The target is a Cro/Cl family transcriptional regulator from the Terrabacteria group.

Target sequence: MIKNNISEIMKKKKMNITQLSEESSLHRNIISRLINNKTNGIDFSTMNKLCKALECQVGDLFIYIEE

Starting antibody Fv, with VH and VL each numbered sequentially: VH: QVQLPESGPRLVKPSETLSLTCSVSGESISNRYFRWTWIRQHPGKGLEWIGNIRRSGFARYSPSLKTRLTISIDTSKNQFYLRLNSATAADTAVYYCARLYMGSPSSPDFKSGMDVWGQGTTVTVSS VL: DIVMTQSPLSLPVTPGEPASISCRSSQSDDDEFGYDDVDWYLQKPGQSPQLLIYLTSNRFSGVPDRFSGSGSGTYFTLKISRVEAEDVGVYYCMQDTPDQITFGQGTKVEIK

Nothing here is measured in an experiment: all structures and all changes in binding are a model's predictions.

The first candidate changes VH phenylalanine 58 to arginine, replacing a ring that rests on target Gln19 and Glu23. Computed binding goes down, and the starting design remains the parent. The model finds no reliable pose, so the cause is unclear.

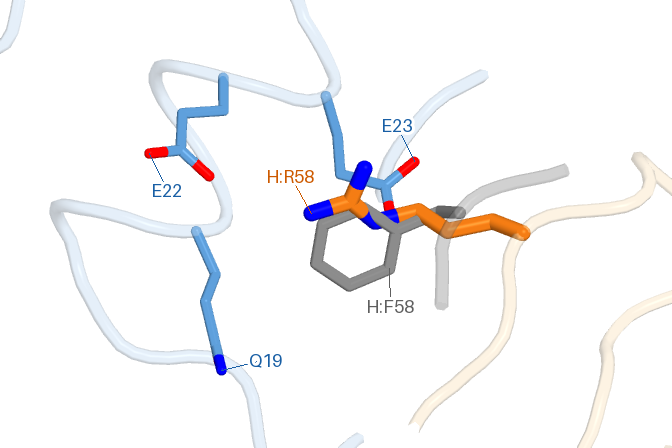
VH phenylalanine 58 to arginine near target Gln19, Glu22 and Glu23, with the old side chain gray, the new one orange and target residues blue. The close-ups each come from a single predicted structure, whose polar contacts are dashed; the text goes by what most predictions agree on, which may be fewer bonds.

Next is VL tyrosine 35 to lysine, where the tyrosine lies against target Lys11 and Lys14. The candidate is superior by the score and becomes the parent. The new lysine only grazes target Lys11, while VH Arg54 gains packing against target Glu23. Removing the ring may let the Fv settle differently, though the local contacts do not explain the gain.

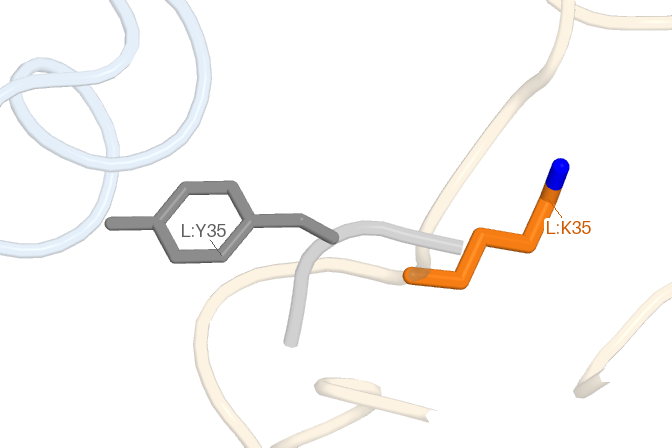
VL tyrosine 35 to lysine, with the old binder laid onto the new pose and no target residue close enough to draw.

Three substitutions come together: VH tyrosine 33 to leucine, VH arginine 54 to lysine and VL aspartate 96 to leucine. The tyrosine brushes target Lys13 and Glu55. The arginine contacts target Glu23, forms a salt bridge with Glu55 and hydrogen-bonds to the Ala53 backbone. The aspartate holds target Lys14 by packing and a backbone hydrogen bond.

Computed binding goes down. VH Lys54 pairs with target Glu23 but leaves Ala53 and Glu55, VH Leu33 skims only target Lys13, and VL Leu96 keeps its packing without the hydrogen bond. VH Arg35 also loses its salt bridge to target Glu55. A disrupted polar network is a likely cause, but no single substitution can be blamed.

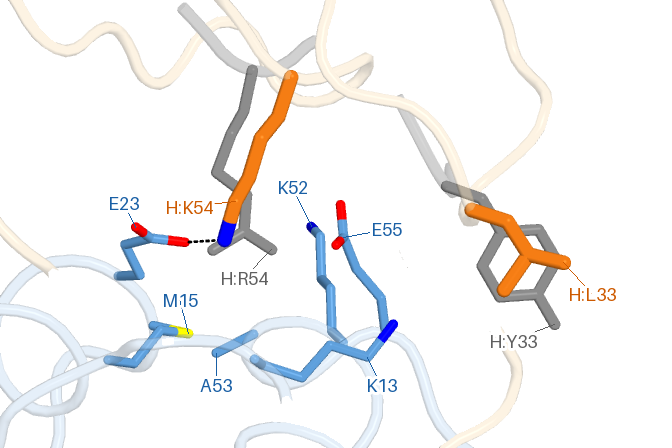
VH arginine 54 to lysine and tyrosine 33 to leucine, with target Lys13, Glu23, Ala53 and Glu55.

VH arginine 32 to asparagine alters a CDR-H1 residue lying against target Glu55. Computed binding goes up, making this the parent. The asparagine keeps that contact, VH Tyr33 gains packing and a backbone hydrogen bond with the same glutamate, and VH Phe58 reaches target Glu22. The shorter side chain may let the loop sit closer.

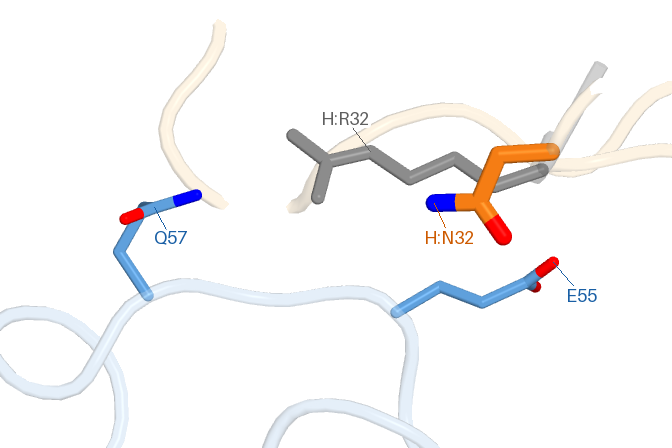
VH arginine 32 to asparagine, with target Glu55 and Gln57.

The next candidate combines VH phenylalanine 58 to tyrosine, VH methionine 102 to isoleucine and VL glycine 34 to serine. The phenylalanine covers target Gln19, Glu22 and Glu23, the methionine lies along target Lys13 and Lys14, and the glycine grazes target Lys11. It is far inferior by the score. No dependable pose emerges, and the three effects cannot be separated.

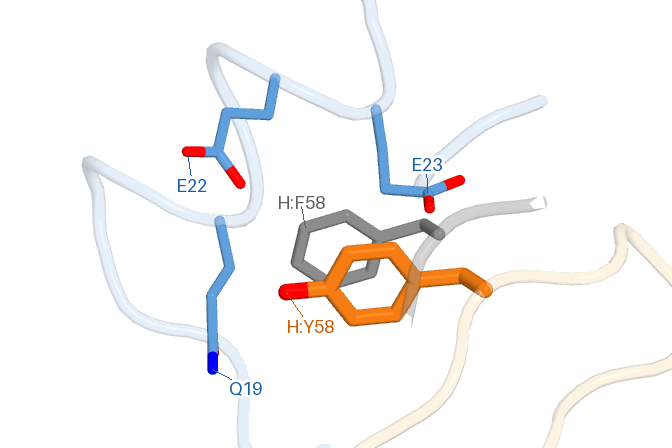
VH phenylalanine 58 to tyrosine, with target Gln19, Glu22 and Glu23.

VH serine 106 to arginine lengthens a CDR-H3 residue that just reaches target Asp60. Computed binding goes down sharply. The arginine forms a salt bridge with that aspartate, but target Lys11 loses its bonds to VL Asp29 and Asp31 and meets VL Phe33 instead. The new ion pair probably comes at the cost of a more useful grip elsewhere.

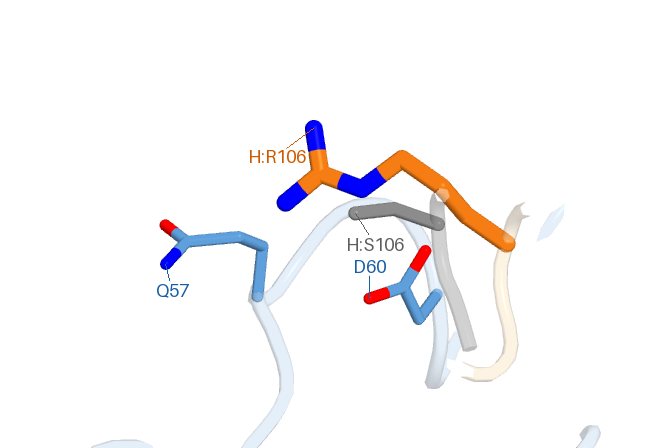
VH serine 106 to arginine, with target Gln57 and Asp60.

VH phenylalanine 58 to arginine returns on the current parent, where the ring contacts target Gln19, Glu22 and Glu23. By the score, the result is far inferior. The arginine bonds to the target Glu22 backbone and pairs with Glu23, yet VL Asp29 and Asp31 again release target Lys11. That distant loss may outweigh the local gains.

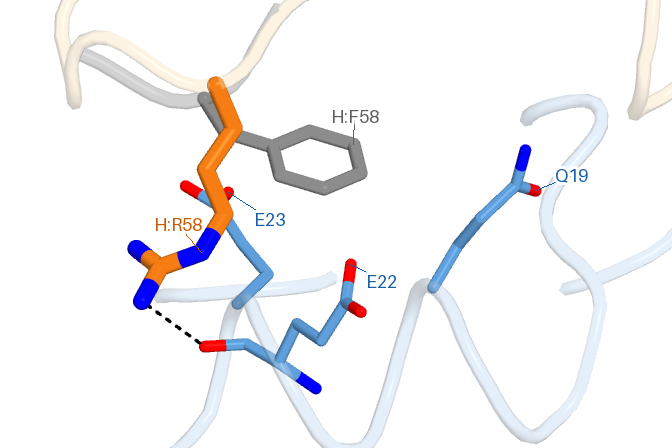
VH phenylalanine 58 to arginine, with target Gln19, Glu22 and Glu23.

Another candidate joins VH phenylalanine 58 to arginine with VH asparagine 31 to arginine and VH serine 106 to histidine. The ring sits as before, the asparagine has no stable target contact, and the serine skims target Asp60. Computed binding goes up, and all three substitutions pass into the parent.

VH Arg58 rests on target Glu22 and Glu23 without a salt bridge, VH Arg31 finds no steady partner, and VH His106 only brushes target Asp60. The bonds to target Lys11 survive this time, which may matter, but the contacts do not reveal the source of the gain.

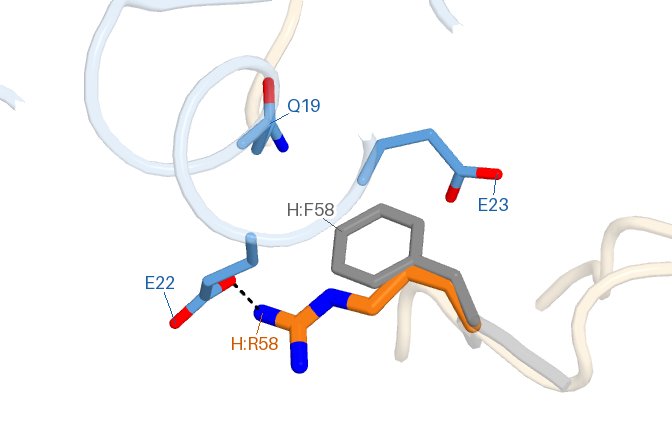
VH phenylalanine 58 to arginine in the triple substitution, with target Gln19, Glu22 and Glu23.

VH arginine 54 to histidine replaces a side chain that now bridges target Glu23 and Glu55 and bonds to the Ala53 backbone. The candidate is far inferior by the score. Its pose is uncertain, but a shorter, mostly neutral histidine is unlikely to span both acids.

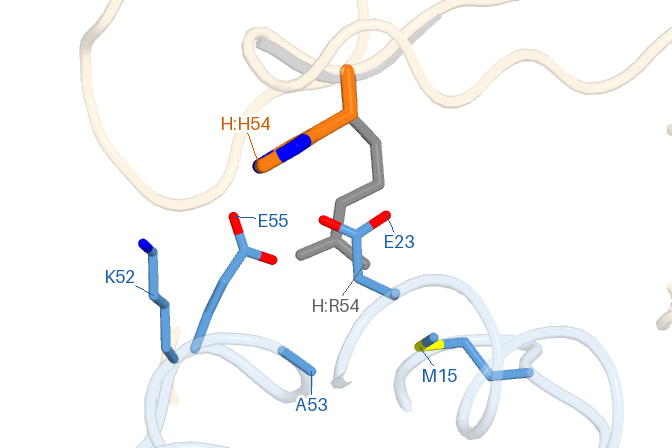
VH arginine 54 to histidine, laid onto the parent's pose, with target Glu23, Ala53 and Glu55.

In CDR-L1, VL phenylalanine 33 to leucine changes a residue resting on target Ser7 and Glu8. Computed binding is essentially unchanged, and the parent stays. Leucine makes the same contacts, suggesting that an aromatic ring is not required here.

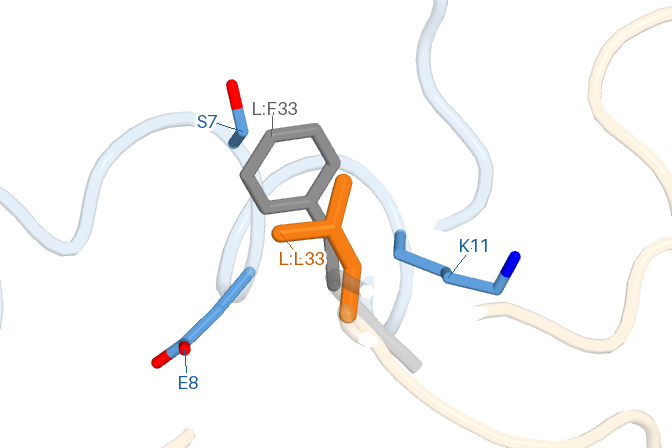
VL phenylalanine 33 to leucine, with target Ser7, Glu8 and Lys11.

VL threonine 97 to isoleucine affects a CDR-L3 position in faint contact with target Lys14. Computed binding goes down. Isoleucine touches just as lightly, but VL Asp29 loses its hydrogen bond to target Lys11 and VL Phe33 leaves target Glu8. The effect may be indirect, through a shift in CDR-L1.

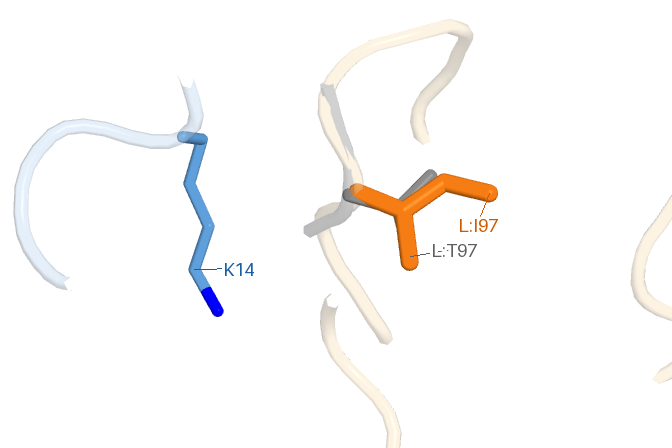
VL threonine 97 to isoleucine, with target Lys14.

VH serine 56 to glutamine exchanges a residue hydrogen-bonded to target Glu23. This candidate is inferior by the score. Glutamine merely grazes target Glu23 and Lys52, and is probably too long to reproduce the bond.

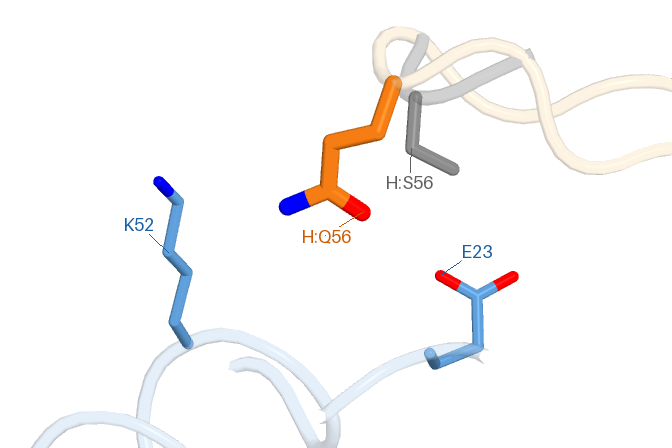
VH serine 56 to glutamine, with target Glu23 and Lys52.

VH arginine 58 to lysine, VH proline 105 to arginine and VL phenylalanine 33 to arginine are tried together. The old arginine lies on target Glu22 and Glu23, and the phenylalanine on target Ser7 and Glu8. The proline nestles among target Ile9, Lys13, Cys56 and Asp60, its backbone bonded to Lys12.

Computed binding goes down steeply. VH Lys58 and VL Arg33 make only glancing contacts, VH Arg105 sits by the like charge of target Lys12, and VH Phe110 loses its hold on that lysine. Lost packing and repulsion are plausible causes, though no substitution is isolated.

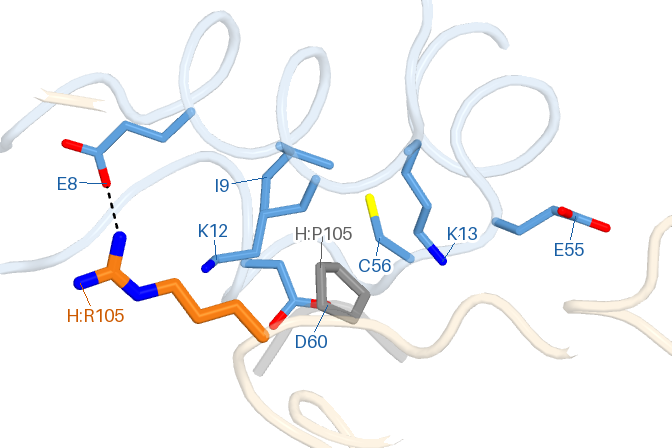
VH proline 105 to arginine, with target Ile9, Lys12, Lys13, Cys56 and Asp60.

VH arginine 54 to threonine revisits the residue linking target Glu23, Ala53 and Glu55. The result is far inferior by the score. Threonine makes no lasting target contact, and VH Arg58 slips off target Glu22. Together with the histidine and lysine candidates, this suggests a need for arginine's reach and broad charged tip.

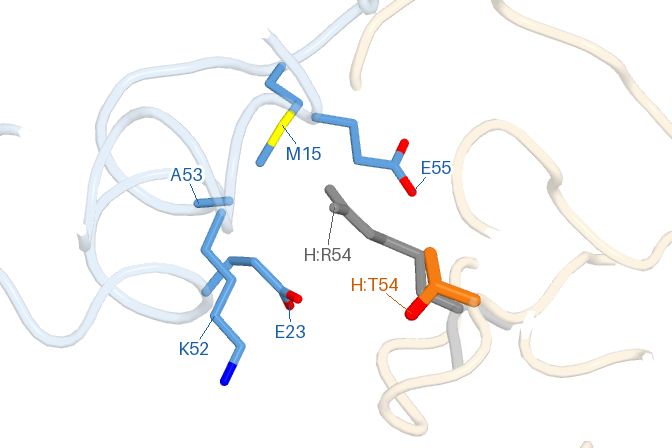
VH arginine 54 to threonine, with target Glu23, Ala53 and Glu55.

VL proline 98 to asparagine changes a residue that fits against target Lys14, Met15 and Asn16 and bonds through its backbone to Gln19. Computed binding goes down by a wide margin. The complex cannot be placed reliably, but proline may supply both a contact surface and a rigid loop shape.

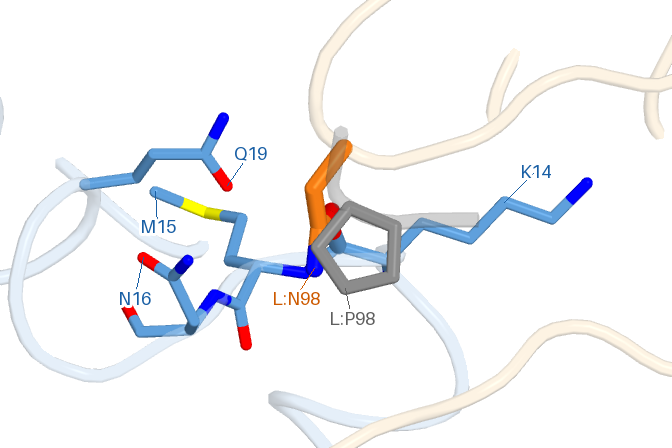
VL proline 98 to asparagine, with target Lys14, Met15, Asn16 and Gln19.

VH phenylalanine 110 to asparagine replaces a ring lying along target Lys12. The candidate is inferior by the score. Asparagine hydrogen-bonds to that lysine, but VH Gly103 loses its bond to target Lys13 and VH Pro105 leaves target Ile9. The ring probably helps seat CDR-H3.

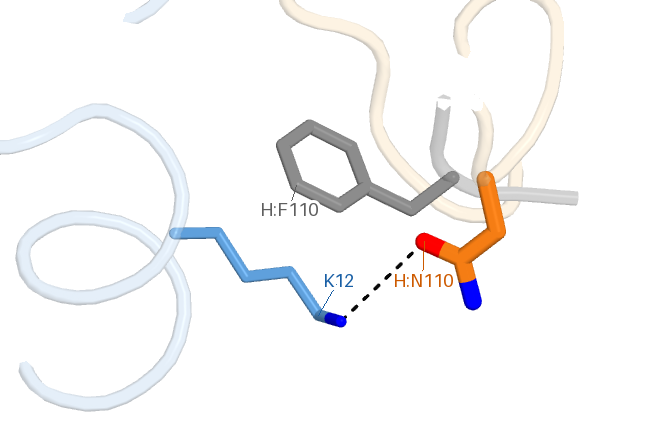
VH phenylalanine 110 to asparagine, with target Lys12.

The best design carries VL tyrosine 35 to lysine and, in VH, asparagine 31 to arginine, arginine 32 to asparagine, phenylalanine 58 to arginine and serine 106 to histidine. Its predicted binding is far better than that of the start, and its interface is modelled with confidence.

Final sequence: VH: QVQLPESGPRLVKPSETLSLTCSVSGESISRNYFRWTWIRQHPGKGLEWIGNIRRSGRARYSPSLKTRLTISIDTSKNQFYLRLNSATAADTAVYYCARLYMGSPHSPDFKSGMDVWGQGTTVTVSS VL: DIVMTQSPLSLPVTPGEPASISCRSSQSDDDEFGKDDVDWYLQKPGQSPQLLIYLTSNRFSGVPDRFSGSGSGTYFTLKISRVEAEDVGVYYCMQDTPDQITFGQGTKVEIK

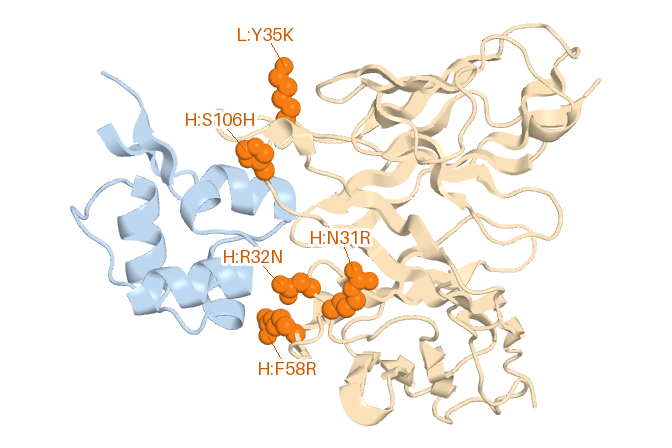
The whole final complex, with the target pale blue, the binder pale orange and side chains that differ from the start as orange spheres.

The predictions favor a binder that holds the target's acidic patch and its lysine-rich stretch at once. Target Glu23 and Glu55 are best served by arginine at VH 54, supported by VH Arg35 and a small hydrogen-bonding serine at VH 56. Nearby, asparagine is preferred to arginine at VH 32.

Along target Lys11 to Lys14, the favored design uses packing from VH Met102, Pro105 and Phe110 and VL Pro98, with polar bonds from VL Asp29, Asp31 and Asp96. Among these, only VH Phe110 and VL Pro98 are tested singly. VL 33 accepts phenylalanine or leucine, and VL 35 does better with lysine than tyrosine.

The predictions argue against shortening VH Arg54, lengthening VH Ser56, placing isoleucine at VL 97, or swapping the rings at VH 110 and VL 98 for asparagine. Arginine at VH 58 is favored only alongside the substitutions at VH 31 and 106, and a new salt bridge is a poor trade when the bonds to target Lys11 are lost with it.